Scientist: A tyrosine among phenylalanines, leucines and arginines marks this largely helical site on the target, an exopolysaccharide biosynthesis protein from Enterobacteriaceae.

The target is: MKKLIIVNEVCSDNIGDHAINLGVLKILDEYNFKGISYGFDAEKKNVGPTIKKSKKESSFIRFLKFIKNKTLKNNRFYKYSLWILRNYSRVSSITKQNKGQAIIIGGGQLIQSGGTFAIAMYTWTLFSKLRNLDIYIIGVGCAEHFDRIDRFLFKRSLSRAKDILVREKSSISKIKDFFDCDVRYIPDLAYALFKQDDYNHKKDNLAIIGCTAYYVYMKNINELGLKDIMTFEQYINAWISIILDECNEHRVLLLSTTVEDAEFSRIVYNQISKNYIHLLDRIIIKDEVLPVREYIELLKTAKIVRSGRMHSLILGHISGCKCIPYNINKKIEHFSHEYLDHDASNISKSVYNSFGNAFSGDKGSK

The starting minibinder, which receives the edits, is: MELFEFMDKAGVPDEDIDKFFEMMALLAEYGEKSEEALEVFFDGLESLIEEANSENPDPEKFRAKLEEFFRRMDAVIEKLEQ

Computed backbone of the complex, before any changes:
């Protein structure tokens, strides 16, 4: 059985990133491959650079002092320098150990500017090329805006890939415009987790609601076209209104896919407990981020999922829920139009077929 | 950290290591203004990384590549500061 390295956001606290990784592993198992997953942007927890004590000051320590002396707090130089210090050895070692094999980078929203993903993609693809790995970038999303440095890094990175499949049809033209690269479409890799038994599972009178943290709302207000920006308190009250309306017909479980959403859901729940104490026997909170399998076990019993998170909606869709999006950004709006009116079983079959064609070297693709 | 560790192993003088740090900082300033600066920097960086990660890395060849990197970066920066 051939062994492959997989690089995605498997080390994040976001359940959607874990669902994507499990989807890749399930597809590979179907094709009789074994995959080992590594973190794209970070190993496991975000830890500082490893500092080794030495009698002589190393170039590593000198670099740390140099960064500190420049006082470039919010500068891209600072972010990229720290990323390099944390990750270069890891990337070099992983790709060296798997020389002459293949690497699968994705899925997730990996093609985006403003963080460290451009330098991460550049580094993974550079070392993979140096080790003669075949590079497949599969199931990735693409953001709307890129600065010059990140456009340069992604253009150079994507040019190294043997095949590139994106999870939004609209990203095909964006990637051509930004990076002069021809790519193909694949549905989100989390759809590989579809099981007919989960989809057909008996439903309880339960609605699952994932409150989306306020910082996400604030980050995306321009895309929402809002006349008035809600304050934090107004935003809490908007979610309380959604939850109270749902309580008229269903028991409610507050369930989150990120730590930040779980923290926000706790705030919303606490305000309900003060002002609507008579409804607390209908409202339950799980303010921990659950493993993907436990999350699906809850979703398959629920009639409804309401969320501003794409992967909460995907997992609800494959679990037979009525999926009600909260349109927090364009990514959720595009997802809703592209997937939620279609049969989840057929989307899942499409994922397997498209993935298999890319990896088998189907010459009709590119 | 293979690149910085190799700089130490290759005997790169401290003043050249510091100059390399300054070139990284200058890229943050000029990289949004000049595609040529990006090309020169990353071509040079890749050349250094390739030598450091080759099967038989050669410290003298690496130091020569580092001097060429500095020469090309100095030339690009001079153009931008005119």
């Amino acid at each position: 059985m051939k062994k492959l390295i997989i690089v995605n956001e498997v080390c994040s606290d976001n359940i959607g990133d874990h669902a994507i990784n499990l989807g890749v592993l399930k597809i590979l198992d179907e094709y009789n491959f074994k995959g080992i997953s590594y973190g794209f942007d970070a190993e496991k927890k975000n830890v500082g650079p490893t500092i080794k004590k030495s009698k002589k000051e190393s170039s590593f320590i000198r670099f740390l002092k140099f960064i500190k002396n420049k006082t470039l707090k919010n500068n891209r130089f600072y972010k990229y320098s720290l990323w390099i210090l944390r990750n270069y050895s890891r990337v070099s070692s992983i790709t060296k150990q798997n020389k002459g094999q293949a690497i699968i980078i994705g899925g997730g929203q990996l093609i985006q500017s403003g963080g460290t993903f451009a330098i991460a993609m550049y580094t993974w693809t550079l070392f993979s090329k140096l080790r003669n790995l075949d590079i497949y970038i599969i199931g990735v999303g693409c953001a709307e805006h890129f600065d010059r440095i990140d456009r340069f890094l992604f253009k150079r990175s994507l040019s190294r890939a043997k095949d590139i499949l994106v999870r939004e049809k609209s990203s095909i033209s964006k990637i051509k415009d930004f990076f002069d690269c021809d790519v193909r479409y694949i549905p989100d890799l989390a759809y590989a987790l579809f099981k007919q038994d989960d989809y057909n599972h008996k439903k309880d009178n339960l609605a699952i609601i994932g409150c989306t943290a306020y910082y996400v709302y604030m980050k995306n207000i321009n895309e929402l076209g809002l006349k008035d920006i809600m304050t934090f308190e107004q935003y809490i009250n908007a979610w309380i209104s959604i939850i109270l309306d749902e309580c008229n017909e269903h028991r409610v479980l507050l369930l989150s896919t990120t730590v930040e959403d779980a923290e926000f859901s706790r705030i919303v729940y606490n305000q309900i407990s003060k002002n609507y104490i008579h409804l607390l026997d209908r409202i339950i909170i799980k303010d921990e981020v659950l493993p993907v399998r436990e999350y699906i076990e809850l979703l398959k019993t629920a009639k409804i999922v309401r969320s501003g998170r794409m992967h909460s909606l995907i997992l609800g869709h494959i679990s037979g829920c009525k999926c009600i999006p909260y349109n927090i950004n364009k990514k959720i709006e595009h997802f809703s139009h592209e997937y939620l009116d279609h049969d989840a079983s057929n989307i899942s079959k499409s994922v397997y077929n498209s993935f298999g064609n890319a990896f088998s070297g189907d010459k009709g693709s590119k | 950290m293979e690149l910085f560790e190799f700089m130490d192993k290759a005997g790169v003088p401290d003043e050249d290591i510091d100059k390399f740090f300054e070139m990284m900082a200058l890229l943050a300033e000029y990289g949004e203004k000049s595609e040529e600066a990006l090309e020169v920097f990353f071509d040079g960086l890749e050349s250094l990384i390739e030598e450091a990660n080759s099967e038989n890395p050669d410290p003298e060849k690496f130091r020569a590549k580092l001097e060429e990197f500095f020469r090309r970066m100095d030339a690009v920066i001079e153009k931008l500061e005119q």

Colleague: Structures and outcomes here are all computed, so they are plausible guesses rather than measurements. Each trial is compared with the incumbent, the best design so far.

Scientist: Would tyrosine in place of Met24, in helix 2, tighten or loosen the grip?

Colleague: Tighten it, by prediction, so the edit stays. Methionine touches only the target's Phe63. Tyrosine also reaches target Ile67 and Phe77, and hydrogen-bonds to Ser81 and the Phe77 backbone. A ring with a polar tip seems to suit this greasy patch.

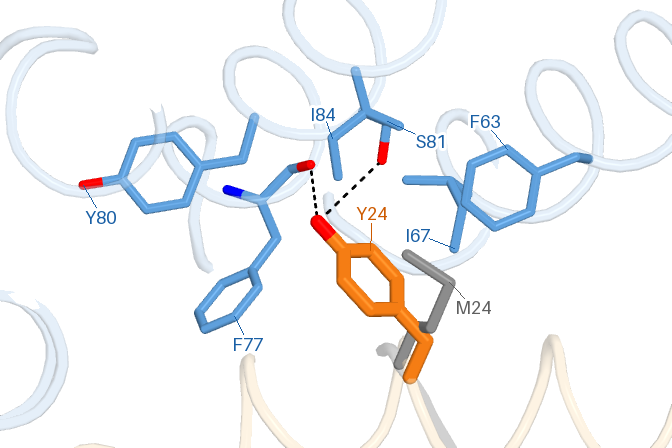
Tyrosine (orange) in place of Met24 (gray), with target Phe63, Ile67, Phe77 and Ser81 (blue). Only one of the repeated predictions is pictured each time, with dashes for its possible hydrogen bonds; the text counts only contacts that most of the models share.

Scientist: Would tyrosine in place of Ile17 and tryptophan in place of Phe21, in helix 2, plus glutamate in place of Asp43, in helix 3, be a gain or a loss?

Colleague: A large predicted loss. In the incumbent, Ile17 grazes target Arg62, Phe21 lies against target Arg62, Phe63 and Phe66, and Asp43 pairs with target Arg156. The variant cannot be placed reliably. Bigger rings may crowd the interface, but no single edit can be blamed.

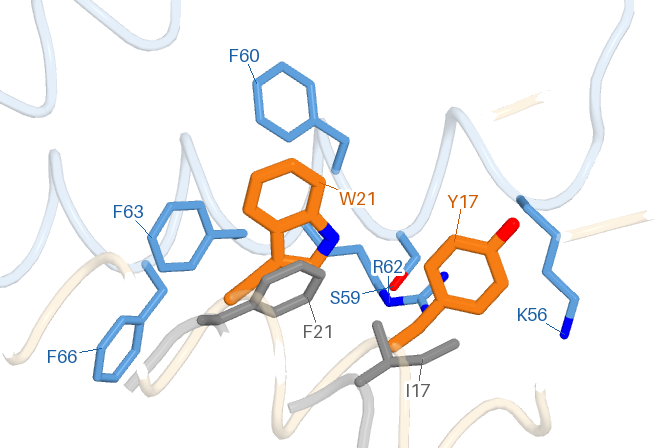
Tyrosine in place of Ile17 and tryptophan in place of Phe21, with target Arg62, Phe63 and Phe66.

Scientist: Will the target be bound less tightly with serine in place of Ala28, in helix 2?

Colleague: Yes, less tightly, as modelled. Either residue rests against target Phe77, and binder Ile49 even gains contact with target Leu126, so the contacts leave the loss unexplained.

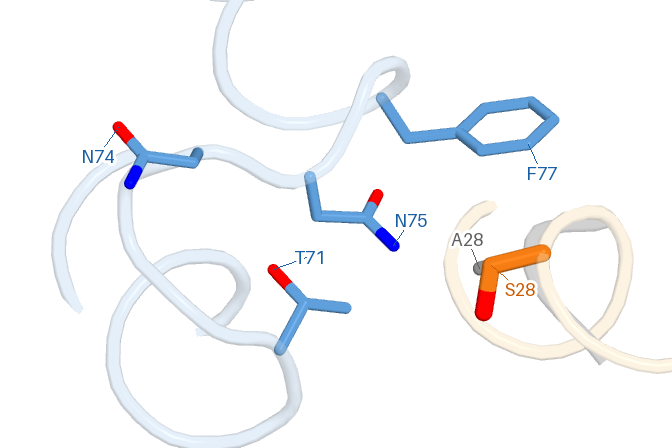
Serine in place of Ala28, with target Thr71 and Phe77.

Scientist: What do aspartate in place of Glu2, in the opening loop, and glutamate in place of Phe21 do to the strength of the complex?

Colleague: They are predicted to strengthen it, and both carry forward. Position 2 still touches target Tyr88 but loses its hydrogen bond to Ser92. Position 21 keeps target Phe63 and Phe66 but leaves Arg62, as does binder Asp18. Extra negative charge may suit this basic target, though the contacts show no clear cause and neither edit is isolated.

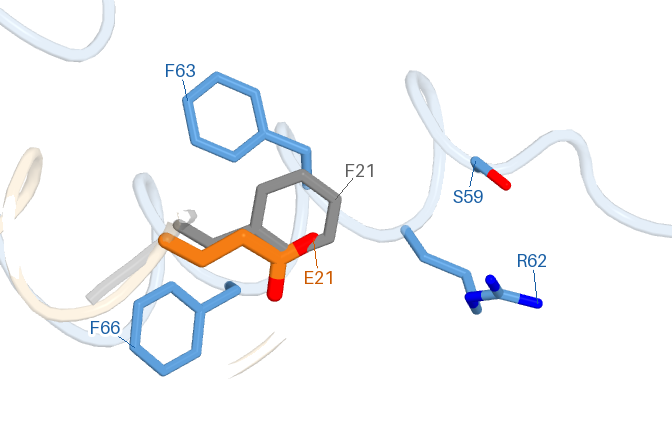
Glutamate in place of Phe21, with target Arg62, Phe63 and Phe66.

Scientist: Would lysine in place of Asp43 make a stronger or a weaker candidate?

Colleague: Weaker, the prediction suggests. The salt bridge to target Arg156 goes, and although binder Asp18 and Glu21 gain bridges to target Arg62, a positive charge beside Arg156 is probably unwelcome.

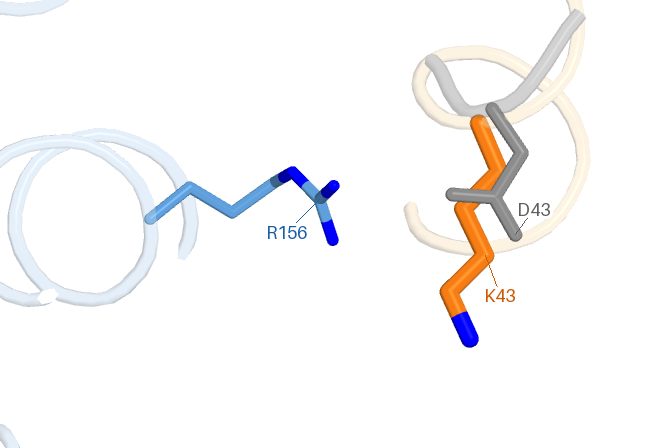
Lysine in place of Asp43, with target Arg156.

Scientist: Does serine in place of Ala28 undermine what the present incumbent does well?

Colleague: No, it is expected to keep pace, though it is not adopted. Serine retains target Phe77 and loses alanine's contact with Thr71. The edit's cost apparently depends on the surrounding design.

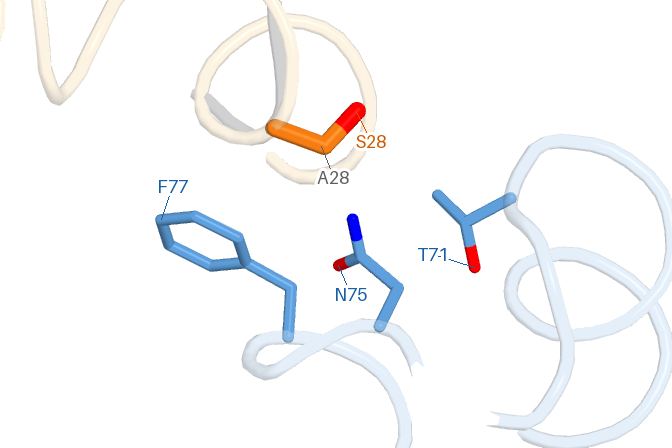
Serine in place of Ala28, with target Thr71, Asn75 and Phe77.

Scientist: Would serine in place of Asp43 tighten or loosen the grip?

Colleague: Likely neither, by prediction, so aspartate stays. The bridge to target Arg156 goes again, while binder Glu46 settles against that arginine. The bridge thus looks dispensable, and lysine's trouble was more plausibly its charge or size.

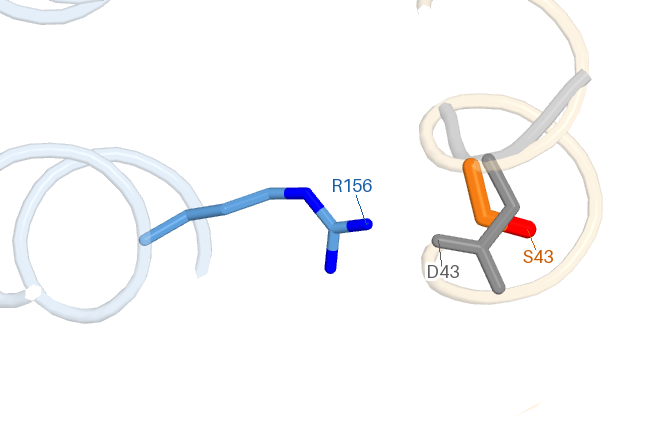
Serine in place of Asp43, with target Arg156.

Scientist: Take arginine in place of Tyr24, threonine in place of Ala28 and, in helix 3, aspartate in place of Phe42. Gain or loss?

Colleague: A heavy computed loss, with no dependable bound arrangement. The edits remove Tyr24's hydrogen-bonding ring, enlarge the residue facing target Thr71 and Phe77, and take away the ring lying against target Tyr122, Phe152 and Leu153. Charges probably fit these oily patches badly, though the effects cannot be separated.

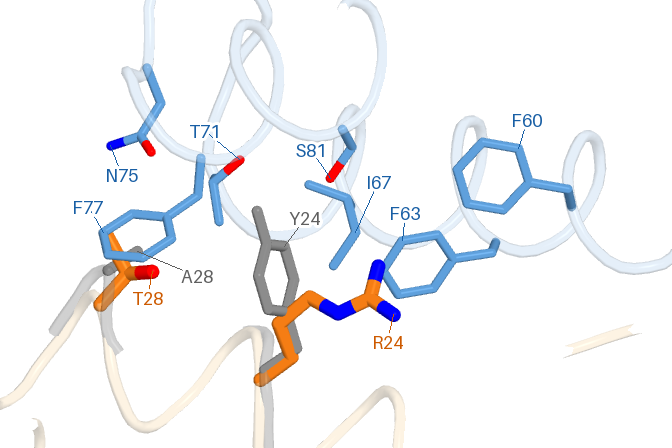
Arginine in place of Tyr24 and threonine in place of Ala28, laid onto the incumbent's pose, with target Phe63, Thr71 and Phe77.

Scientist: Will the target be held less tightly with tryptophan in place of Phe4, in helix 1?

Colleague: No, about equally tightly, as modelled, and the incumbent stands. Tryptophan gives up target Ser59 but keeps Phe60 and Phe63, so either aromatic side chain seems to serve.

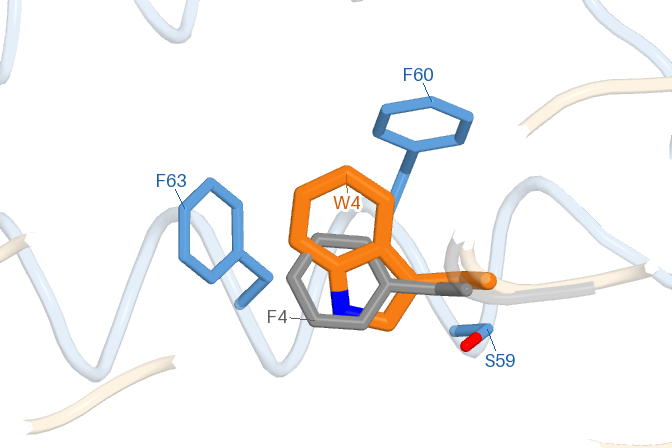
Tryptophan in place of Phe4, with target Ser59, Phe60 and Phe63.

Scientist: What do leucine in place of Tyr24 and tryptophan in place of Asp43 do to the complex?

Colleague: They greatly weaken it, in the prediction. Leucine keeps only target Phe63 and lacks tyrosine's hydrogen bonds, while tryptophan merely brushes target Arg156. Salt bridges to target Lys70 and Arg76 also disappear. Losing tyrosine plausibly matters, but tryptophan may contribute.

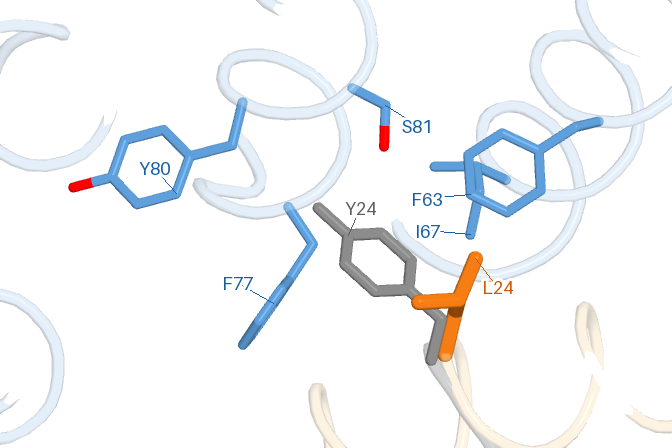
Leucine in place of Tyr24, with target Phe63, Ile67, Phe77 and Ser81.

Scientist: Would valine in place of Phe4 give a stronger or a weaker candidate?

Colleague: Weaker, it seems from the modelling. Valine loses target Phe60 and Phe63 and hardly reaches Ser59, and binder Glu22 loses its bridge to target Lys70. Valine is probably too short for a gap that either aromatic residue spans.

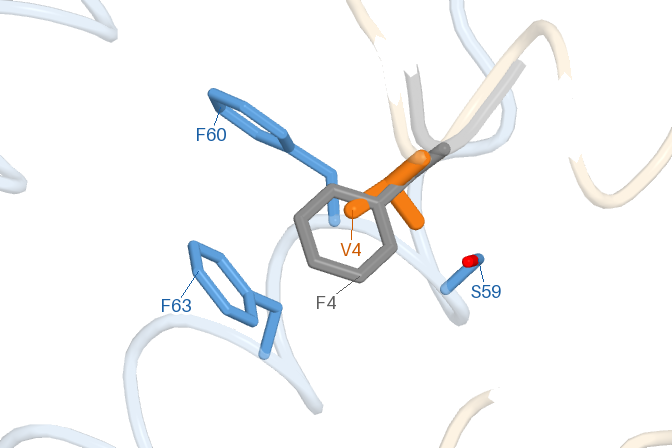
Valine in place of Phe4, with target Ser59, Phe60 and Phe63.

Scientist: Does isoleucine in place of Leu27, in helix 2, with tryptophan in place of Asp43, undermine the incumbent?

Colleague: Yes, it undermines predicted binding. Isoleucine meets target Phe77 as leucine does, and tryptophan forfeits the bridge to target Arg156. Since serine loses that bridge harmlessly, tryptophan's bulk or isoleucine's branching may be responsible.

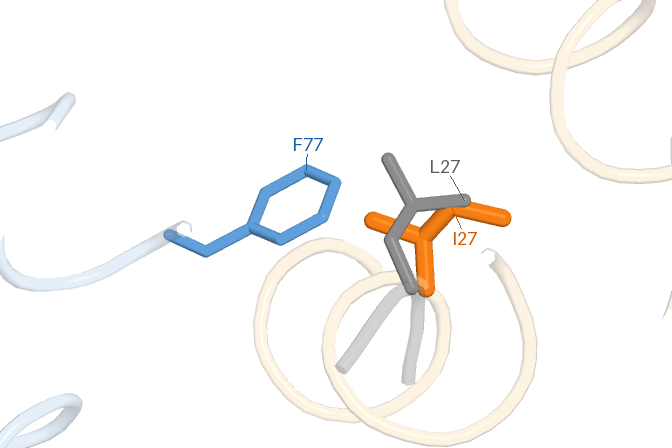
Isoleucine in place of Leu27, with target Phe77.

Scientist: Would histidine in place of Phe42 and valine in place of Leu45, both in helix 3, tighten or loosen the grip?

Colleague: Loosen it sharply, by prediction, leaving no trustworthy placement. Histidine is more polar than the ring that meets target Tyr122, Phe152 and Leu153. Leu45 has no lasting target contact, but valine could unsettle the helix. Either edit might matter.

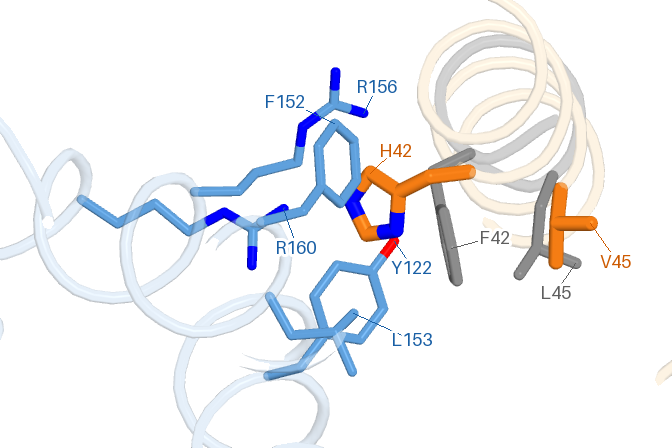
Histidine in place of Phe42 and valine in place of Leu45, laid onto the incumbent's pose, with target Tyr122, Phe152 and Leu153.

Scientist: Consider alanine in place of Asp18, isoleucine in place of Asn53 and asparagine in place of Glu81, in helices 2, 3 and 4 respectively. Gain or loss?

Colleague: A predicted gain, and all are kept. Asn53 only skims the target, whereas isoleucine nestles against target Phe127, Leu130 and Arg131, its backbone hydrogen-bonding to that arginine. Some contacts with target Arg148 and Leu126 lapse. Positions 18 and 81 make no consistent contact before or after, so the new nonpolar packing is a plausible cause, though not an isolated one.

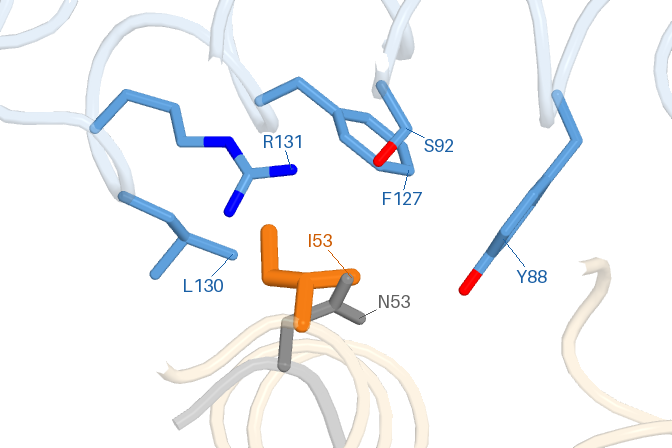
Isoleucine in place of Asn53, with target Phe127, Leu130 and Arg131.

Scientist: Which design is best overall?

Colleague: That one, carrying Asp2, Ala18, Glu21, Tyr24, Ile53 and Asn81. Its interface is modelled with confidence, and its predicted binding is far better than the starting design's.

Its sequence is: MDLFEFMDKAGVPDEDIAKFEEMYALLAEYGEKSEEALEVFFDGLESLIEEAISENPDPEKFRAKLEEFFRRMDAVIEKLNQ

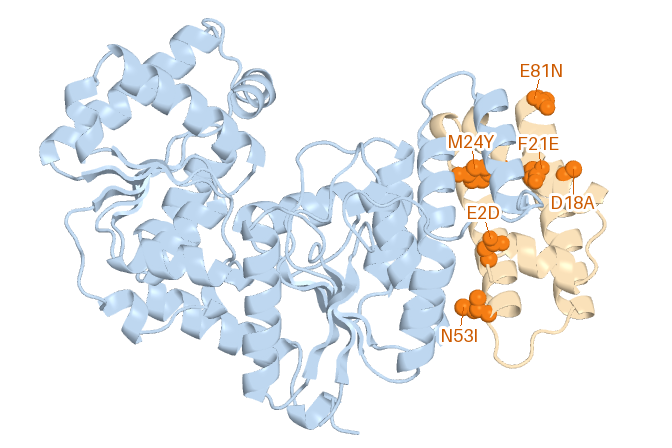
The whole final complex, with the target pale blue, the binder pale orange and side chains that differ from the start as orange spheres.

Scientist: So what does this target want from a binder?

Colleague: The predictions favor aromatic anchors: phenylalanine or tryptophan at binder position 4 against target Phe60 and Phe63, tyrosine at 24 reaching target Phe77 and Ser81, and probably phenylalanine at 42 against target Tyr122 and Phe152. Isoleucine at 53 appears to extend the nonpolar contact, while acidic binder residues such as Glu22, Glu32 and Glu46 meet the target's lysines and arginines. Position 43 accepts aspartate or serine, and alanine is the safer choice at 28. The predictions discourage lysine at 43, a short side chain at 4 and, judging from combined edits only, tryptophan at 43, bigger rings at 17 and 21, or charges at 24 and 42.